Mutating a minibinder against a weevil papain-family peptidase

Our target is a peptidase C1A papain C-terminal domain-containing protein from Curculionidae.

Target sequence: MNKSDAFAIENSGESYVDIAEADEKGLELAIATLGPVAAAIDASKDGFQFYSDGIYYDPDCGRTQAEMNHAVLVVGYGQEPNGQKYWLVKNSYGPQWGIGGYVRMAKDANNHCGIANEASYPLV

Starting minibinder: MKKRKAFLRDFGTGTHEEVDPDDVPVTDDNLLDSVSYERNGVDVDIYLLRSDDPDKLFALIVLESDN

Structure prediction before any mutation:
Amino acid sequence: MNKSDAFAIENSGESYVDIAEADEKGLELAIATLGPVAAAIDASKDGFQFYSDGIYYDPDCGRTQAEMNHAVLVVGYGQEPNGQKYWLVKNSYGPQWGIGGYVRMAKDANNHCGIANEASYPLV
Amino acid sequence: MKKRKAFLRDFGTGTHEEVDPDDVPVTDDNLLDSVSYERNGVDVDIYLLRSDDPDKLFALIVLESDN
Repeated sequence: MNKSDAFAIENSGESYVDIAEADEKGLELAIATLGPVAAAIDASKDGFQFYSDGIYYDPDCGRTQAEMNHAVLVVGYGQEPNGQKYWLVKNSYGPQWGIGGYVRMAKDANNHCGIANEASYPLV
Repeated sequence: MKKRKAFLRDFGTGTHEEVDPDDVPVTDDNLLDSVSYERNGVDVDIYLLRSDDPDKLFALIVLESDN
């Protein structure tokens, strides 16, 4: 694979960029430079369904494409004062769920819940 | 006159397909969530859609510009 594919500019749709599978650095760059990204995750664990605050991490969360079962919007990322990094994710369970409808999902934690598996964005 | 371009992302296959946005309905019954933003003069709308098959996840990305 050449260097252009490694930087996550894949011409699969000519006006569209696929981020390489499981490439959280590529996802971070896309969020920082282009904007929100559609993604798929494993949302099957009880900790996700009953999430209320903090950084969501479940070591049993699926990371493979076959385990992805829920679509979300990745709208940002950040780091808490203790150094823990997170993706800011908009969920579709309404504003009463999580933090005003958002979840902070563990970032740079070995593609937790498959967050970087299917991310893609328009080339604008 | 506005120009529109759209892509349908199929999360199950990992593929993208350029589509006519008028051929992919976005309704109260199929819309899971959406976000809208503007970048470089292009309006971007991302719709997360359910399908008739609950195991199939899709995103419709619509780009619109005034040129």

Every structure and effect on binding here is a computed prediction, plausible but unmeasured.

We begin with Lys5→Arg and Phe11→Met in the binder, and get a large predicted loss. Originally, Lys5 hydrogen-bonds to target Ser15, while the Phe11 ring covers target Ala38, Ala39, Ala40 and Glu118. Flexible methionine may cover those small alanines less well, but the mutant cannot be placed reliably, so that is a guess.

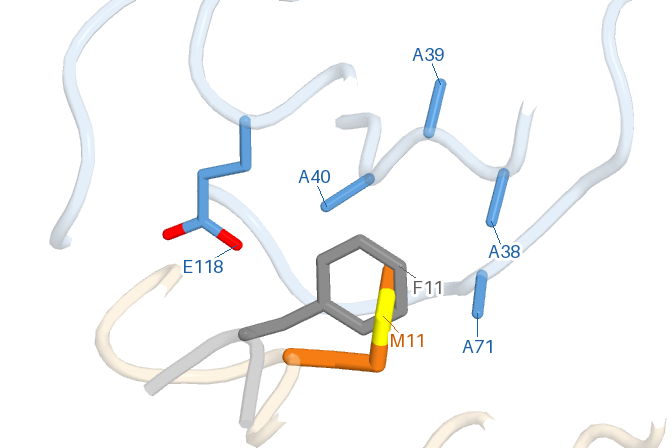
Phe11→Met near target Ala38, Ala39 and Ala40, with the old side chain gray, the new one orange and target residues blue. Dashes in these pictures mark polar contacts in a single prediction; some don't hold up in repeat predictions, and the text doesn't count them.

Arg9→Lys with Asp10→Glu gives a predicted gain and becomes the current lead. On the first strand, Arg9 forms salt bridges with target Asp18 and Glu118. Lysine keeps the Asp18 bridge, rests against target Tyr16 and hydrogen-bonds to Ser120. Glu10 only grazes Glu118, and either mutation could be responsible.

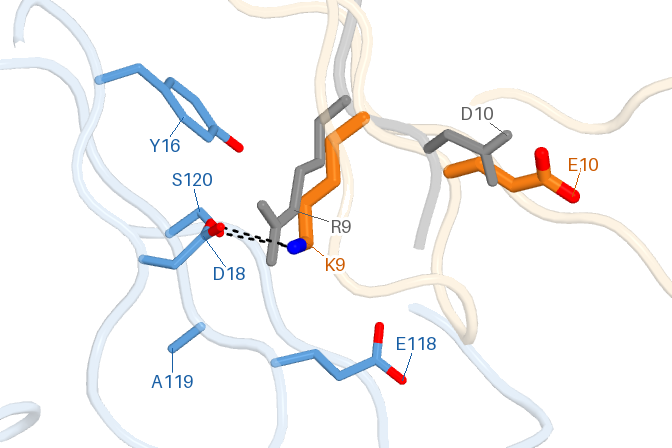
Arg9→Lys and Asp10→Glu beside target Tyr16, Asp18, Glu118 and Ser120.

Next come Leu48→Ile and Ile61→Val, a predicted gain that we also carry forward. Ile48 keeps target Ala71 and Leu73 but lets go of Val72, and Val61 still meets target Tyr16 and Pro122. Elsewhere, Lys9 and the backbone of binder residues 13 and 14 gain polar links to target Glu118. These compact strand residues may let the sheet settle differently.

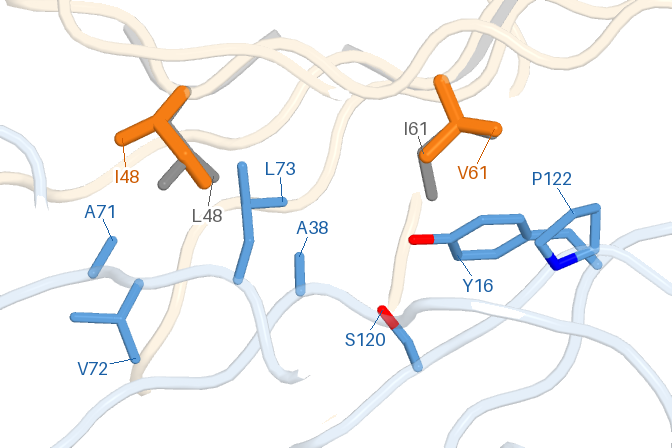
Leu48→Ile and Ile61→Val among target Tyr16, Ala71, Leu73 and Pro122.

Combining Phe11→Leu with Asp33→Glu brings a predicted loss. In the current lead, Phe11 spans target Ala38, Ala39, Ala40, Ala71 and Glu118, whereas leucine reaches only Ala71. Glu33 preserves the aspartate's contacts, including its salt bridge to target Lys90, so the missing ring is the likelier cause.

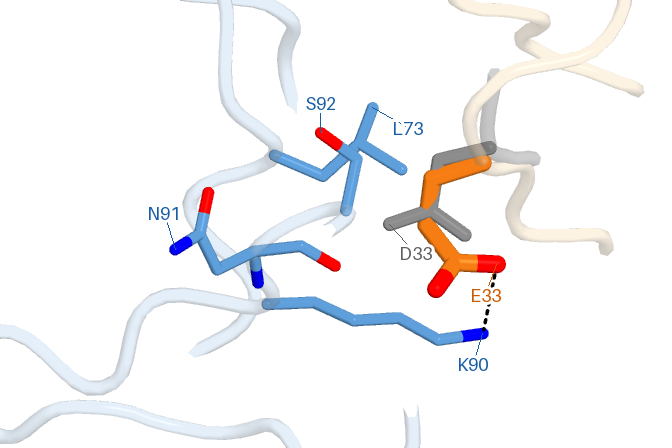
Asp33→Glu beside target Leu73, Lys90 and Ser92.

With Lys9→Glu and Arg39→Tyr, the predicted loss is large, and no dependable complex emerges. Glutamate puts a negative charge where lysine pairs with target Asp18 and Glu118. Tyrosine replaces an arginine that bonds to the target's Thr33 backbone and lies along Leu34 and Val124. Both repulsion and a lost anchor are plausible.

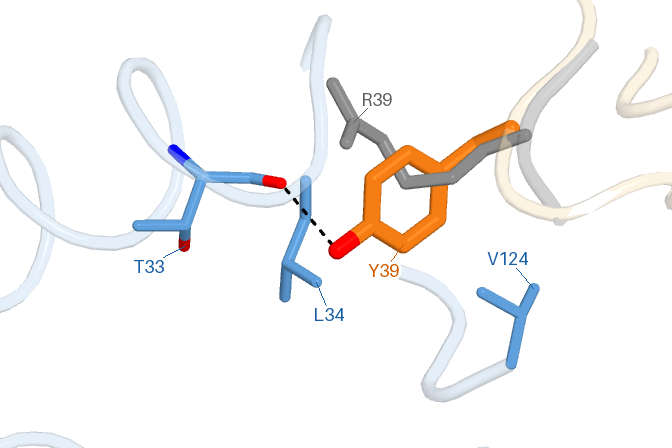
Arg39→Tyr near target Thr33, Leu34 and Val124.

Phe11→Met returns, now with Gly14→Asn, for a large predicted loss. Methionine holds three target alanines but gives up Ala38 and Glu118. In the same binder loop, residue 14 trades its backbone bond to target Glu118 for a hydrogen bond to Gln65. The loop may need the ring's breadth, glycine's flexibility, or both.

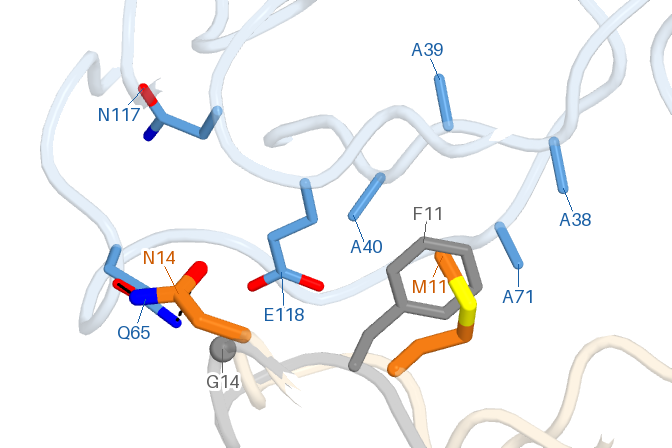
Phe11→Met and Gly14→Asn with target Ala38 to Ala40, Gln65 and Glu118.

The mutant carrying His16→Arg and Tyr37→Gln shows a predicted loss. Arg16 turns a hydrogen bond with target Asp18 into a salt bridge, but binder Lys9 loses both of its own, perhaps through competition. Meanwhile, glutamine only brushes target Gly35 and Pro36, where tyrosine offers a broad packing surface.

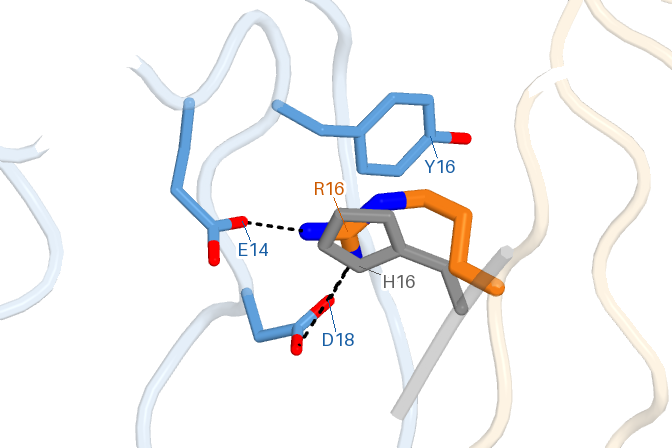
His16→Arg near target Glu14, Tyr16 and Asp18.

Now take Leu32→Trp and Leu57→Lys: a large predicted loss. Leu32 hardly reaches target Ser92, while tryptophan leans on His70. Leu57 sits against target Asn69 and His70, while lysine moves to Ala71. Placing a charge against that nonpolar residue may be costly, though the bulky tryptophan could contribute.

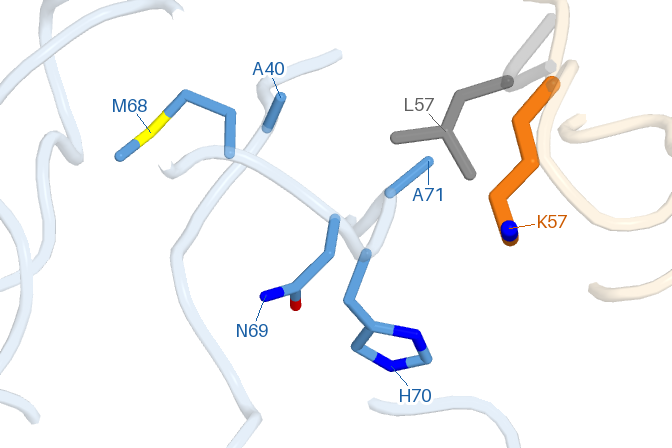
Leu57→Lys beside target Asn69, His70 and Ala71.

Lys9→Ala plus Arg39→Asn also produces a large predicted loss, with the binder's placement uncertain. Alanine cannot pair with target Asp18 or Glu118, and asparagine is probably too short to stretch across target Thr33, Leu34 and Val124 as arginine does.

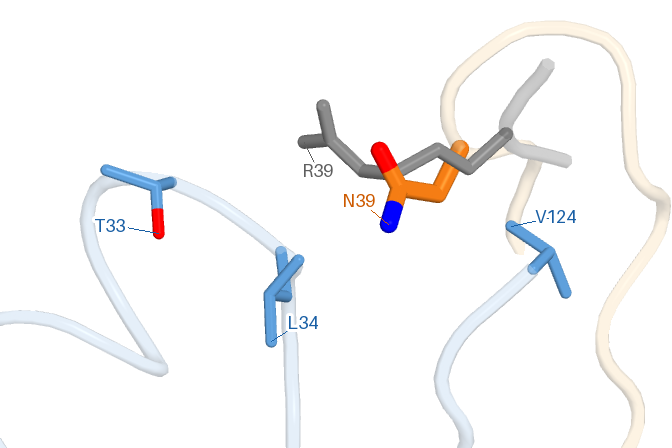
Arg39→Asn near target Thr33, Leu34 and Val124.

Thr15→Asn and Tyr37→His leave predicted binding about level, so the current lead stays. Residue 15 sheds only marginal contacts. His37 gives up target Gly35, keeps Pro36 and adds a hydrogen bond to Tyr121, suggesting that another aromatic ring can serve here.

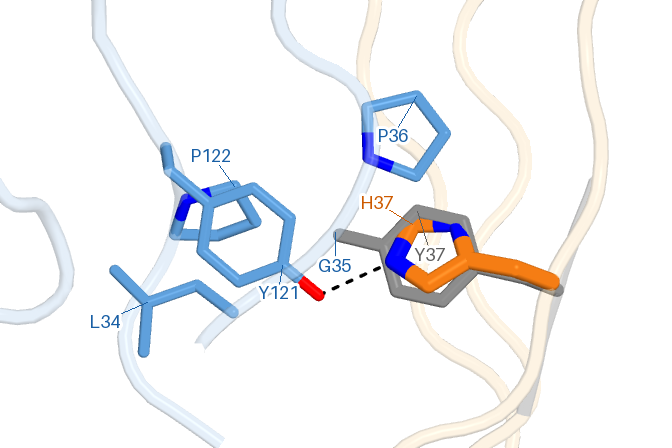
Tyr37→His beside target Gly35, Pro36 and Tyr121.

For Lys9→Tyr with Leu32→Glu, the prediction is essentially unchanged. Tyrosine exchanges the lysine's salt bridges for packing against target Glu118 and Ser120, and Glu32 gains a hydrogen bond to target Ser92. A positive charge at position 9 therefore looks dispensable, although Glu32 could be masking a cost.

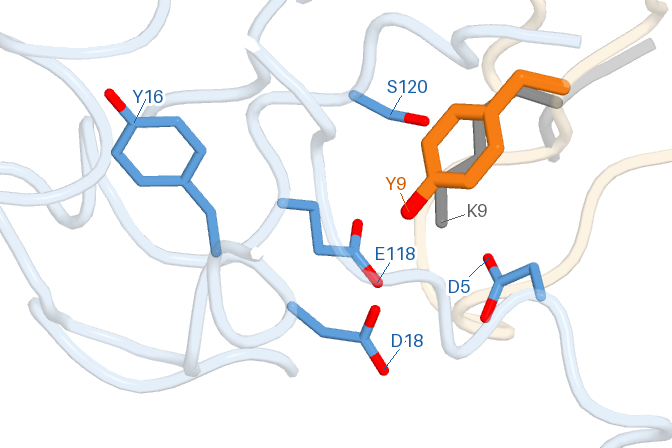
Lys9→Tyr among target Asp18, Glu118 and Ser120.

Pairing Thr15→Asn with Leu32→Asn yields neither a predicted gain nor a loss. Asn15 stays at the fringe near target Asp18, and Asn32 turns a glancing contact with target Ser92 into a hydrogen bond. That bond may merely replace one to water.

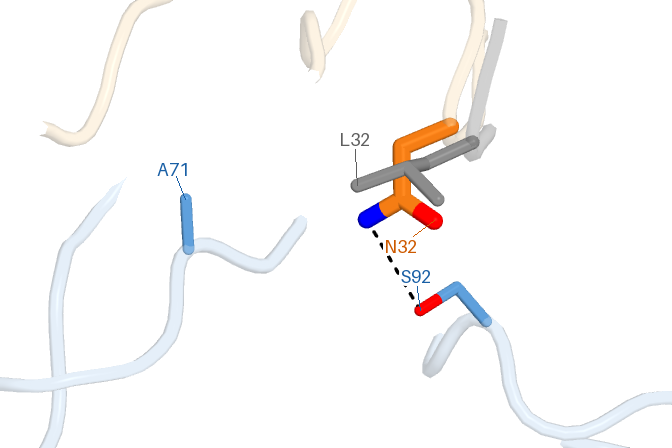
Leu32→Asn near target Ala71 and Ser92.

From Arg39→Met and Ile48→Tyr we get a predicted loss. Methionine retains target Val124 but loses Thr33 and Leu34. Tyr48 leaves target Leu73 and bonds to the backbone of Ala38 and Ala39. The binder shifts, and its Phe11 loses three alanine contacts, so the two rings appear to compete for one patch.

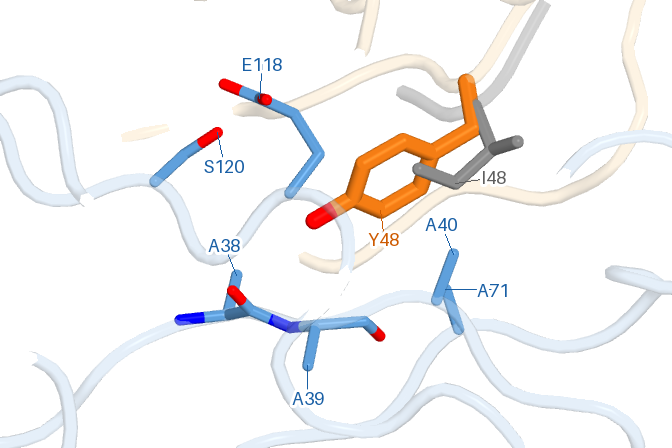
Ile48→Tyr near target Ala38, Ala39, Ala40 and Ala71, with the old binder overlaid on the new pose.

Thr27→Asp together with Ala59→Glu delivers a predicted gain and becomes the current lead. Loop residue 27 makes no lasting target contact in either form. On the fifth strand, Ala59 scarcely reaches target Ala38, while the longer glutamate rests against it. That reach may help, but binder Phe11 loses Ala38 and Lys9 loses its bridge to target Asp18, so the contacts do not fully explain the gain.

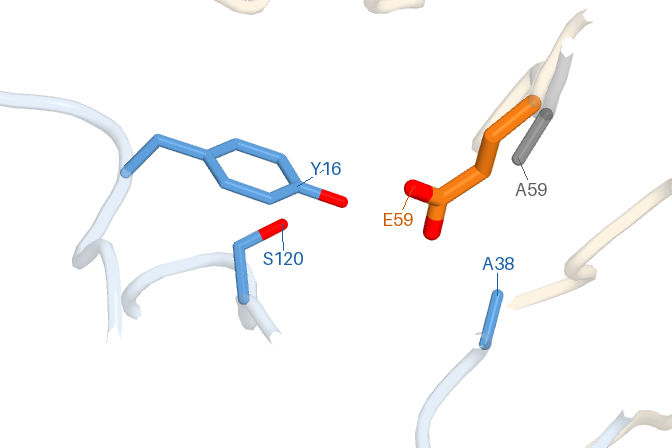
Ala59→Glu among target Tyr16, Ala38 and Ser120.

Asp52→Lys and Asp55→Asn make no appreciable predicted difference and are not kept. Neither loop position engages the target before or after, which probably explains why the change in charge is tolerated.

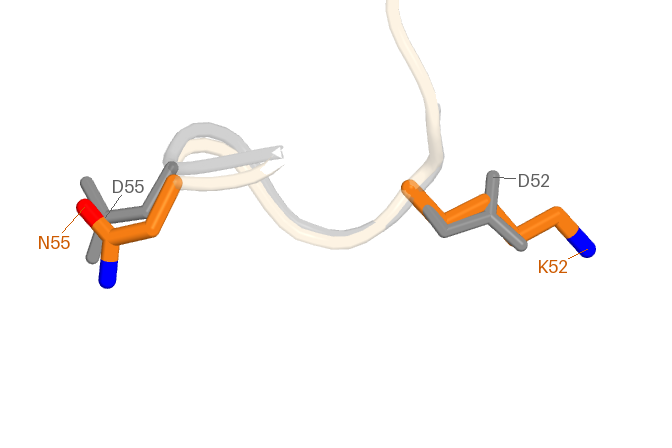
Asp52→Lys and Asp55→Asn, with no target residue near enough to draw.

Lys3→Ile with Leu63→Phe ends in a large predicted loss. Lys3 only skims target Phe7, whereas Leu63 nestles among target Phe7, Pro122 and Val124. A rigid ring may overfill that space, but without a trustworthy arrangement for the mutant we cannot tell.

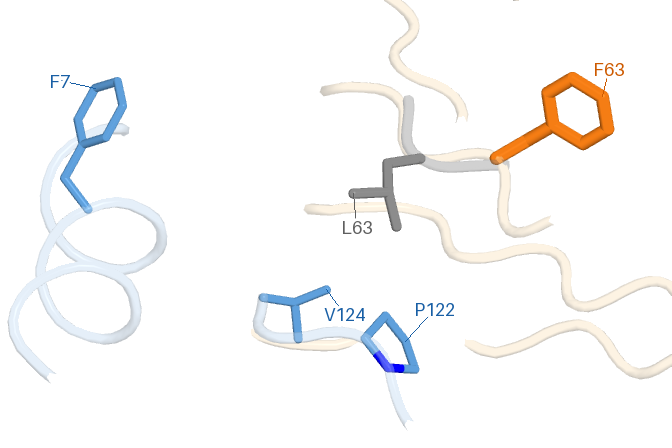
Leu63→Phe beside target Phe7, Pro122 and Val124.

The best design overall carries Arg9→Lys, Asp10→Glu, Thr27→Asp, Leu48→Ile, Ala59→Glu and Ile61→Val. It shows a large predicted gain over the start, with a confidently modelled interface.

Final sequence: MKKRKAFLKEFGTGTHEEVDPDDVPVDDDNLLDSVSYERNGVDVDIYILRSDDPDKLFELVVLESDN

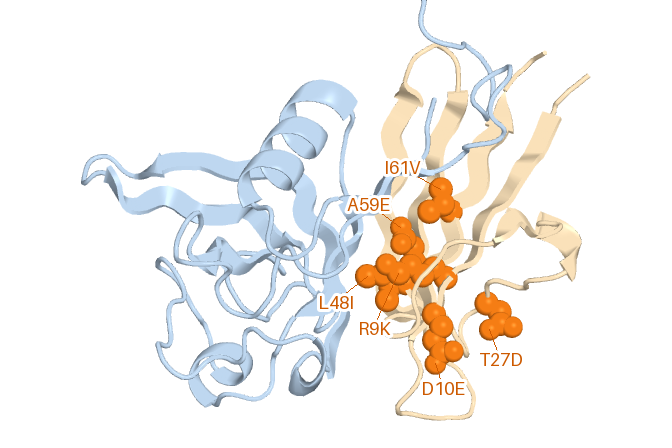
The final complex, with the target pale blue, the binder pale orange and side chains that differ from the start as orange spheres.

So what does this target want? Because the mutations come in pairs, each preference is an inference. The predictions favor a sheet of modestly sized nonpolar side chains: binder Val35, Ile46 and Ile48 around target Leu73, Leu57 against target His70, Val61 against target Tyr16, and Leu63 against target Pro122 and Val124. They also favor binder Phe11 over the target's alanine patch and Arg39 reaching the target's Thr33 backbone, since every mutant replacing either shows a predicted loss.

Around that core, the predictions favor an aromatic ring at binder position 37, an acid at 33 facing target Lys90, lysine or possibly tyrosine at 9, and perhaps glutamate at 59. Positions 15, 32, 52 and 55 accept polar substitutions without evident benefit. The changes to avoid appear to be large rings at 48 or 63, lysine at 57, an acid or alanine at 9, and new polar bonds that come at the expense of existing packing.